Biochemist: The target is the ribonuclease VapC from Alphaproteobacteria, possibly just one domain of it: MTISTLVDTNVLIDILGPAEMDARRWSLAALKQTLADGPIVFSAIVWAELSKPSLGEDALARALAWLRPLCEDLPFSAAYPAGSAHNLYRMRGGRRERTLPDFLIGAHALVAGHRLLTRDPARYRSYFPGLNILSPETYPLGDD

The starting binder is a nanobody: EVQLVESGGGLVQAGGSLRLSCVASGIDISANFIAWYRQPPGNERDWVATILDGFTMYADSVKGRFTVSRDNAKNTLYLQMNSLEPEDTATYYCWDLLHDIWGQGTLVTVSS

A model of the two together, with the target as the first chain:
């Protein structure tokens, strides 16, 4: 049985940054597990968020090639659920700074039937209760 | 200056072994994302292996035959290649993400 996993931006940023981060250790272990479980998926939204002026697209692709990612466009059917979740978030007093991209990522994973891998599950859990989430809450590295 | 230098390539019979080295200067190999790539004659560069913080990953075509390791004291990345096959013939490069630099490469030729 294989499980496809869509990877959130924060997990990939942990891989691409400096070596000293405790978050990197978790993200590497989780990525290794998700690669063993089935295909890795990148949403177009995640790819856009990884761009930066100092890193060319080819270098980004090389850094992540070991994940053998399947790159997916955002399904049109994810758009309205993302918008609905975003409206609810704002009605509950949510701030604009961490806005629609997260909801598009969550909606993409939900409608396409992917598990979501993220270090920050709270917003996804609150606004996409049917979403299967892999996070430090559900995949702790152990007691040491 | 940041520099990567590969060595250890050569001609080897199918079934043989080689150990490649990538010596880094100007960067701390223990702290950075560094990977092995290879370019078969007339083809694009293909990913071979990655090591980051003790985590290792391998392309399916080399899994079980190749082992990546590093010696932090010598600032050197190694690729141990066992059970070599003619399709492993390529120029092997190491690559550093942070600076987006490649070494000059070392040629491995596997004869049948």
């Amino acid at each position: 049985m294989t499980i496809s996993t869509l990877v959130d931006t924060n997990v990939l940023i942990d891989i691409l940054g400096p070596a000293e981060m405790d978050a990197r250790r978790w993200s590497l272990a989780a990525l290794k597990q998700t690669l063993a479980d089935g295909p890795i998926v990148f949403s177009a939204i995640v790819w856009a968020e990884l761009s930066k002026p100092s890193l060319g697209e080819d270098a980004l692709a090389r850094a992540l090639a070991w994940l053998r990612p399947l790159c997916e466009d955002l399904p049109f059917s994810a758009a309205y659920p993302a918008g609905s979740a975003h409206n609810l978030y704002r009605m509950r007093g949510g701030r604009r700074e961490r806005t629609l991209p997260d909801f598009l990522i969550g909606a993409h994973a939900l409608v396409a039937g992917h598990r979501l891998l993220t270090r920050d599950p709270a917003r996804y859990r609150s606004y996409f209760p049917g979403l299967n989430i892999l996070s430090p809450e559900t995949y702790p590295l152990g007691d040491d | 200056e940041v520099q990567l230098v590969e060595s250890g390539g050569g001609l080897v019979q199918a079934g043989g072994s080689l150990r490649l080295s990538c010596v880094a200067s100007g960067i701390d190999i223990s702290a950075n994302f560094i990977a092995w790539y290879r370019q078969p004659p007339g083809n694009e560069r293909d990913w071979v292996a990655t090591i980051l913080d003790g985590f290792t990953m391998y392309a399916d075509s080399v899994k079980g035959r190749f082992t990546v390791s590093r010696d932090n004291a010598k600032n050197t990345l190694y690729l141990q290649m066992n059970s070599l096959e003619p399709e492993d013939t390529a120029t092997y490069y190491c690559w550093d993400l942070l600076h987006d630099i490649w070494g000059q490469g070392t040629l491995v030729t596997v004869s049948s």

How does it sit?

Structural biologist: Mostly against helices. Numbering each chain sequentially, binder F33, W47, L52, F55, M57, W95 and L97 cover a largely hydrophobic surface that includes target I15, L16, L28, L35, A63 and W66. Binder D53, D60 and D100 form salt bridges with target R24, R68 and R62, respectively. All structures and binding outcomes here are computed estimates, not measurements.

Biochemist: Take A31S+F33Y+L52A+D100G. A31 grazes target R24, F33 rests on target I15, A63 and W66, L52 meets target R24 and L28, and D100 pairs with target R62. Is predicted binding lower or higher?

Structural biologist: Much lower, with no reliable pose. Lost packing or the lost salt bridge could be responsible, but four simultaneous mutations can't be separated.

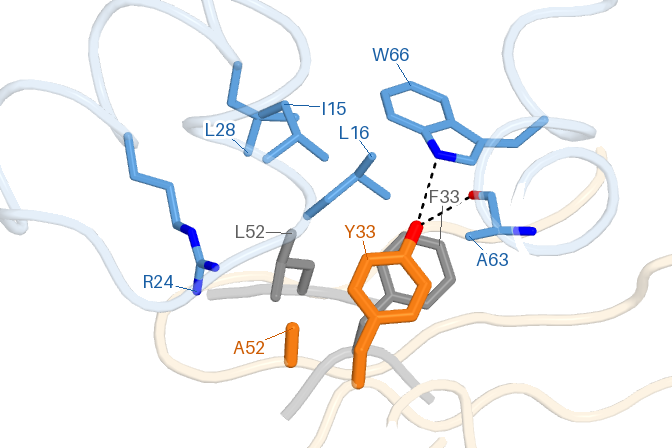
F33Y and L52A near target I15, R24, L28, A63 and W66, with old side chains gray, new ones orange and target residues blue. Each close-up shows one of several predicted models, with close polar atoms joined by dashes; a bond that most other predictions lack is treated as absent in the text.

Biochemist: W95, in CDR3, lies against target A59, R62 and A63. Is W95M likely to make the binder stickier?

Structural biologist: No, it's predicted to be far less sticky, and its placement is uncertain. A flexible methionine probably can't replace a broad ring covering two alanines and an arginine's stem.

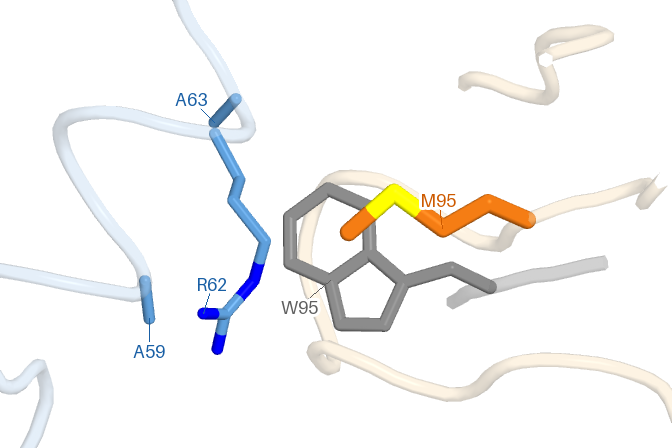
W95M with target A59, R62 and A63.

Biochemist: Will D100K, replacing the CDR3 partner of target R62, let the binder engage more strongly?

Structural biologist: No, less strongly in the prediction. No dependable pose emerges, but lysine would remove the salt bridge and bring like charges together.

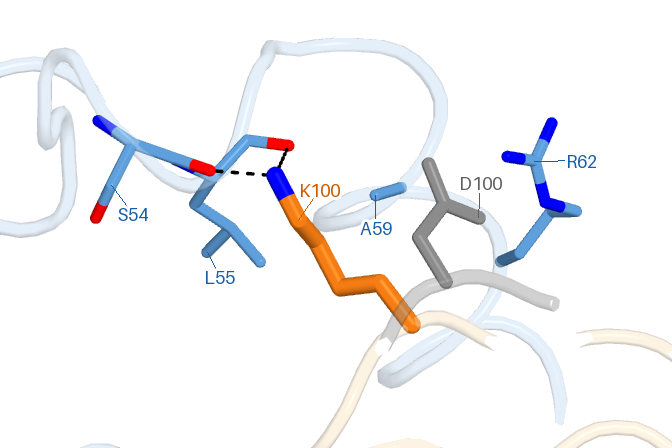
D100K near target L55, A59 and R62.

Biochemist: A31G+F33L+L52A+F55L shrinks three positions we've met, plus F55, which contacts target L28 and K32. Any predicted binding penalty?

Structural biologist: Yes, a large one, and the model can't settle on a pose. Both combinations so far contain L52A, making it a suspect, though it isn't isolated.

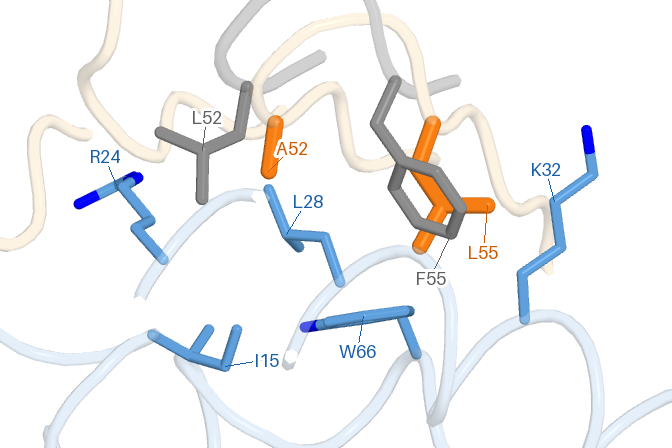
F55L and L52A near target I15, R24, L28, K32 and W66.

Biochemist: F55Y adds a hydroxyl to that CDR2 ring on target L28 and K32. Does computed binding go down or up?

Structural biologist: Down. Without a trustworthy pose I can only suggest that a polar tip fits poorly against this greasy patch.

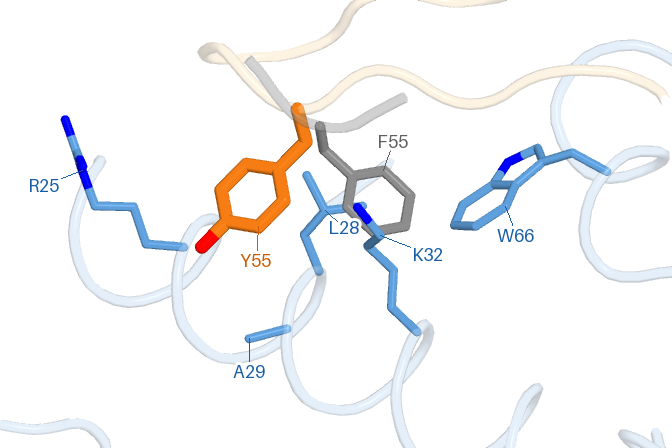
F55Y near target R25, L28, A29 and K32.

Biochemist: Also in CDR2, D53 pairs with target R24. Should D53T make the binder stickier?

Structural biologist: No, likely less sticky. The pose is unresolved, but neutral threonine can't form that salt bridge, which plausibly explains the drop.

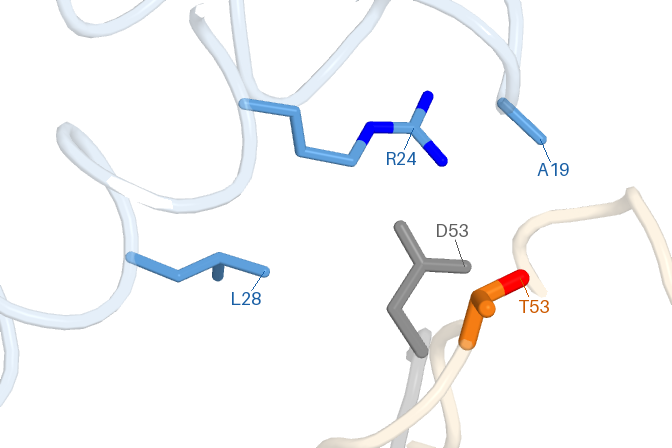
D53T near target A19, R24 and L28.

Biochemist: Will D100W, swapping the acid at target R62 for a large ring, strengthen engagement?

Structural biologist: No, it's expected to weaken it, again with no convincing pose. Lysine and tryptophan both falling short suggests the negative charge matters, so the starting design remains the current lead.

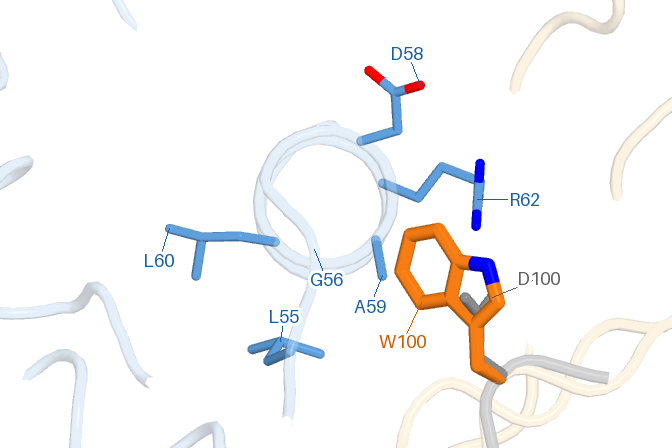
D100W, laid onto the earlier design's pose, near target D58, A59, L60 and R62.

Biochemist: L98, in CDR3, makes no lasting contact with the target. Any penalty from L98K?

Structural biologist: None; it's a predicted bonus, and this becomes the current lead. K98 makes no lasting contact either, and binder L97 loses its contact with target L16, so the contacts don't explain the gain.

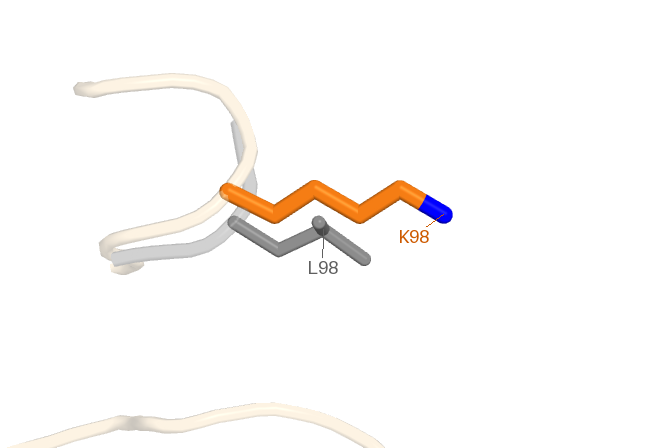
L98K, with no target residue close enough to draw.

Biochemist: F55A removes the ring lying on target L28 and K32. Is modelled binding lower or higher than the current lead's?

Structural biologist: Lower. Alanine only brushes those two residues, so the position seems to need enough hydrocarbon to reach them.

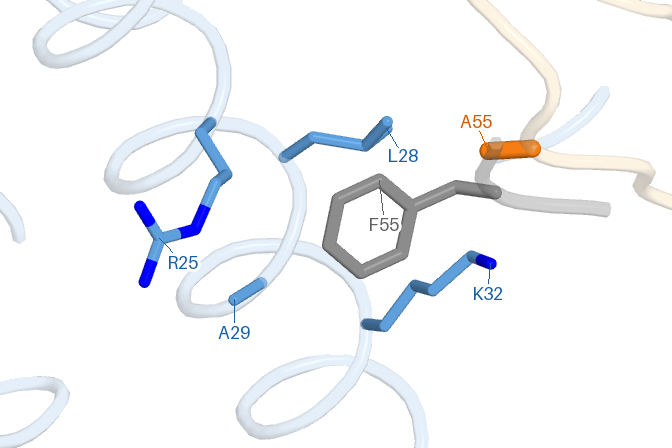
F55A near target R25, L28, A29 and K32.

Biochemist: Next door, G54 has no consistent target contact. Is G54D likely to be stickier?

Structural biologist: Yes, likely stickier, and it joins L98K in the current lead. D54 has no consistent contact itself, but binder F33 and L52 gain packing on target I15. The loop may settle differently, or the acid may suit the nearby target R25 at a distance.

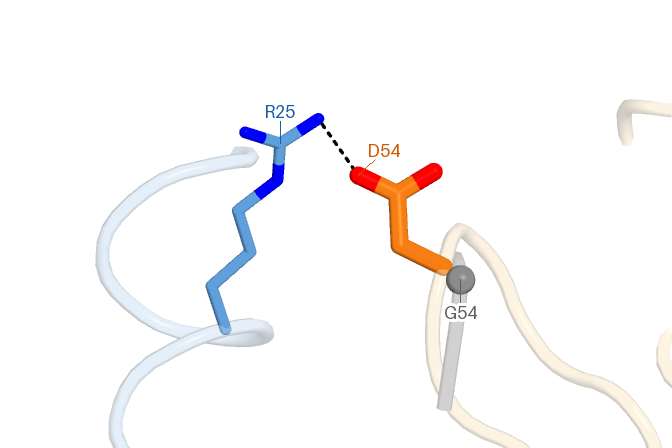
G54D near target R25.

Biochemist: Consider D53Y+F55Y+L97N+D100E. D53 pairs with target R24, F55 is the ring on target L28, L97 now touches target L16, A59 and A63, and D100 meets target A59 and R62. Will it engage more strongly?

Structural biologist: No, far less strongly by prediction, with no credible pose. It removes a salt-bridging acid, repeats F55Y and makes a hydrophobic contact polar. I can't apportion the loss, or judge D100E alone.

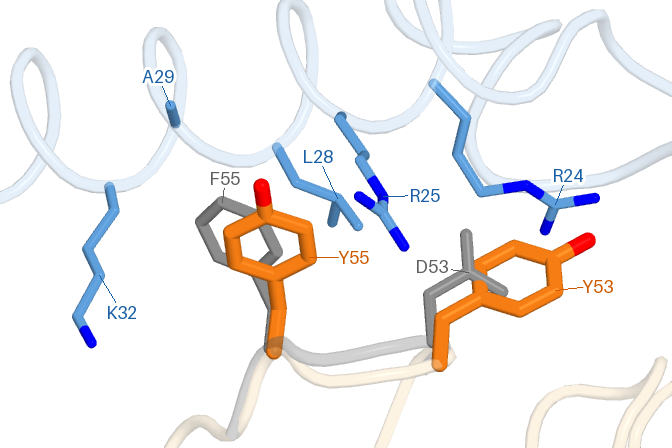
F55Y and D53Y, laid onto the earlier design's pose, near target R24, R25, L28 and K32.

Biochemist: M57, in CDR2, leans on target W66. Any cost to M57E?

Structural biologist: None predicted, and no bonus either, so the current lead stands. Glutamate still lies against target W66, presumably using its methylene groups.

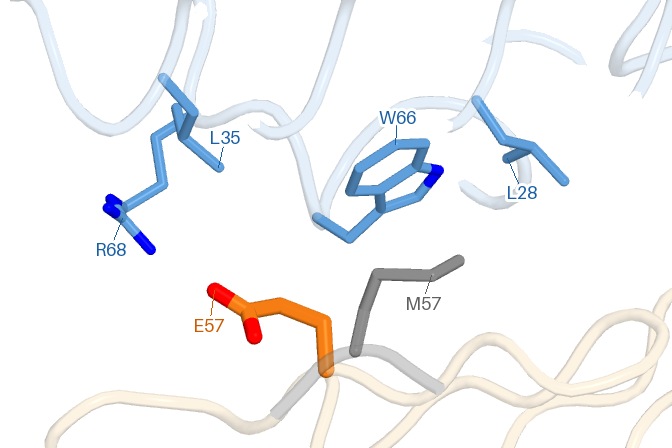
M57E near target L28, L35, W66 and R68.

Biochemist: F33, in CDR1, currently contacts target I15 and A63. Is predicted binding lower or higher after F33L?

Structural biologist: Higher, and it's carried forward. Leucine keeps only target A63, while binder T50 gains contact with target W66. Perhaps the smaller side chain lets the surrounding surfaces fit together better.

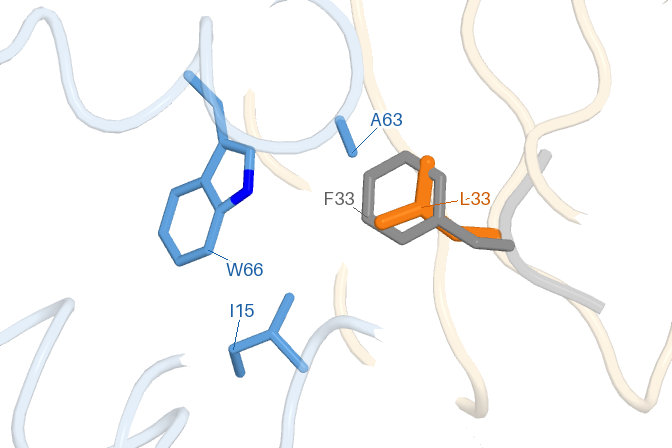
F33L with target I15, A63 and W66.

Biochemist: In A31G+I34M+F55L+M57E, the CDR1 residues A31 and I34 have no stable target contacts, F55 covers target L28, K32 and W66, and M57 touches target W66. Likely stickier?

Structural biologist: Yes, the prediction is stickier, and all four enter the current lead. Binder G31 and Y58 gain backbone hydrogen bonds to target R24 and R68, respectively. L55 and E57 keep the old contacts, and M34 makes none. The hydrogen bonds may help, but no single mutation earns the credit. A31G, F33L and F55L were all in the earlier variant with L52A, which deepens my suspicion of L52A, although the background differs.

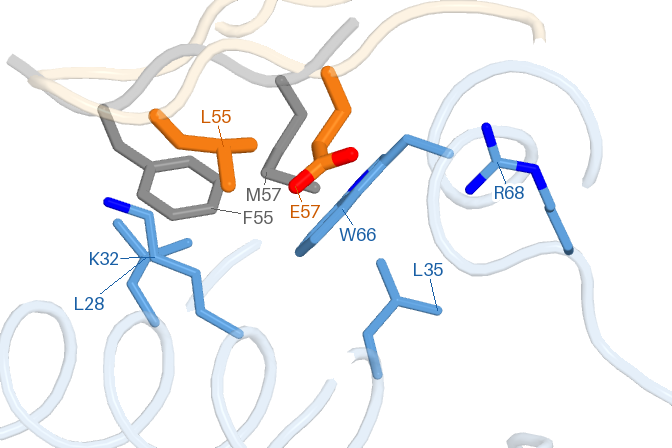
F55L and M57E near target L28, K32, L35, W66 and R68.

Biochemist: D28, in CDR1, makes no persistent target contact. Will D28I tighten engagement?

Structural biologist: No, it's modelled to bind about as strongly and isn't kept. Isoleucine finds nothing on the target to hold either.

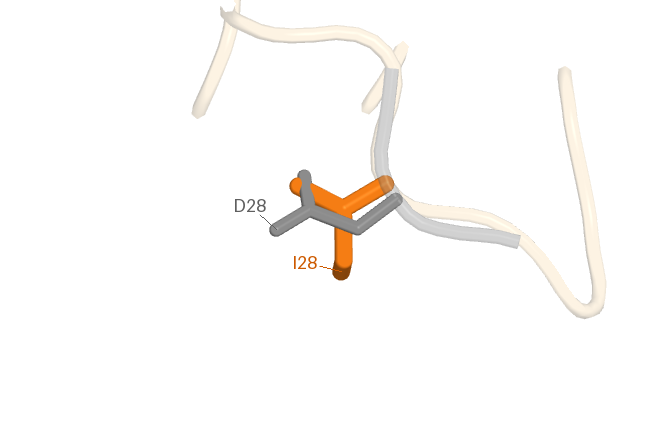
D28I, with no target residue near enough to show.

Biochemist: E57Q neutralizes the glutamate resting on target W66. Any penalty?

Structural biologist: Yes, a predicted penalty. Glutamine still touches target W66, and binder D53 gains contact with target L28, so the contacts don't account for it. Glutamate may benefit from nearby target R68, but uncharged methionine did about as well earlier. Perhaps glutamine offers neither the charge nor the greasiness.

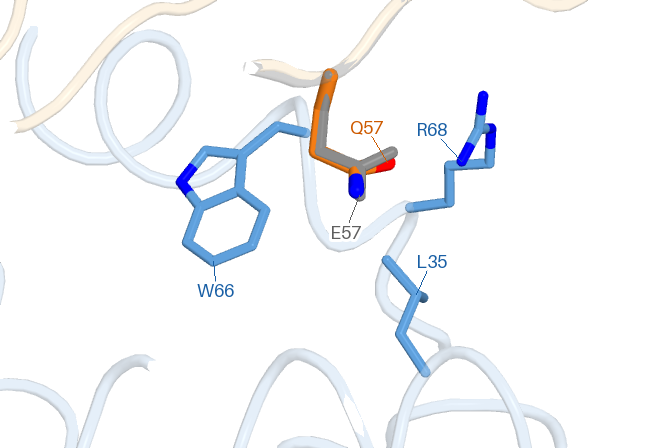
E57Q near target L35, W66 and R68.

Biochemist: S30, in CDR1, has no regular target contact. Does S30K lower or raise computed binding?

Structural biologist: Neither; it's essentially the same, and the current lead stays. The lysine also finds no partner on the target.

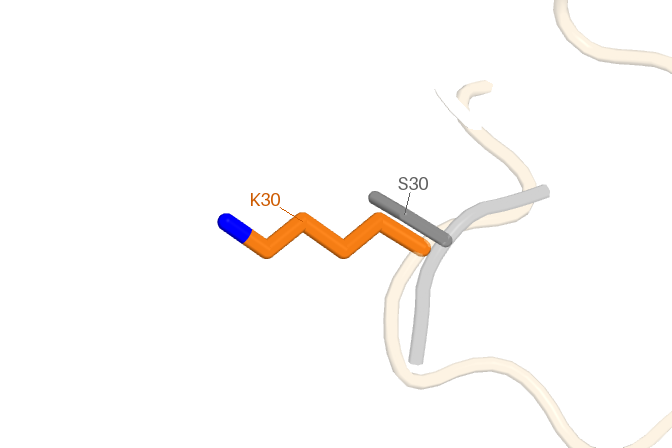
S30K, with no target residue within drawing range.

Biochemist: Take T50W+L55W+A59W+W95L. Binder T50 touches target W66, binder L55 covers target L28, K32 and W66, binder A59 skims target R68, and W95 spans target A59, R62 and A63. Likely stickier?

Structural biologist: No, it's predicted to be much less sticky. W50 keeps target W66, W55 adds target L31, and W59 still only skims target R68, while L95 hardly reaches target R62. Binder L97 picks up target R62 but loses target L16, and binder L52 loses target I15. Given W95M, losing that ring is a plausible cause, though the added bulk could also displace the binder.

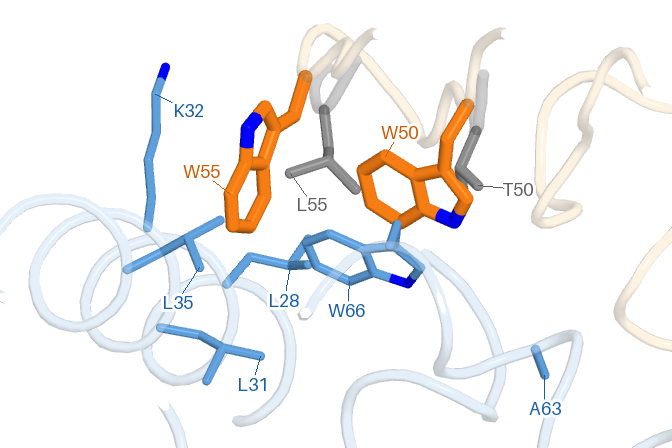
L55W and T50W near target L28, L31, K32, L35 and W66.

Biochemist: Which design comes out best overall?

Structural biologist: The one carrying A31G+F33L+I34M+G54D+F55L+M57E+L98K. It has a confidently modelled interface and is predicted to bind far better than the start: EVQLVESGGGLVQAGGSLRLSCVASGIDISGNLMAWYRQPPGNERDWVATILDDLTEYADSVKGRFTVSRDNAKNTLYLQMNSLEPEDTATYYCWDLKHDIWGQGTLVTVSS

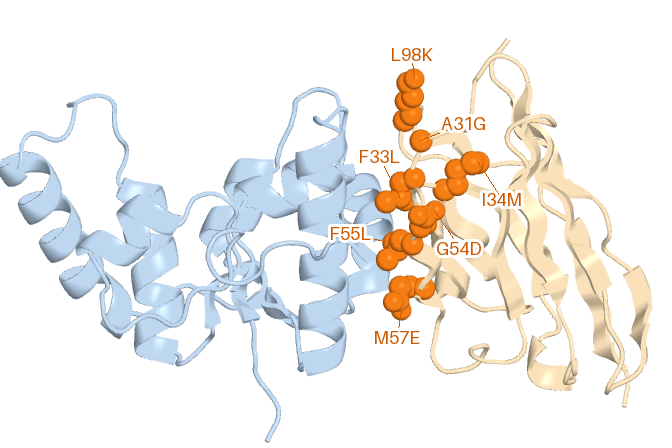
The whole final complex, with the target pale blue, the binder pale orange and side chains that differ from the start as orange spheres.

Biochemist: So what does this target want from a binder?

Structural biologist: The predictions favor a fitted hydrophobic center with acids around it. Keep binder W95 over target A59, R62 and A63, and binder D53, D60 and D100 facing target R24, R68 and R62, though D60 was never varied. Leucines suit binder position 33 on target A63, 52 on target I15 and L28, 55 on target L28, K32 and W66, and 97 on target L16 and A63. Binder W47, T50 and E57 gather around target W66, framework Y37 and W102 rest on target R62, and binder G31 and Y58 add backbone hydrogen bonds. D54 and K98 are favored without direct contacts.

On the binder, the predictions argue against shrinking W95, removing the acids at 53 or 100, alanine or tyrosine at 55, glutamine at 57 and, less certainly, alanine at 52.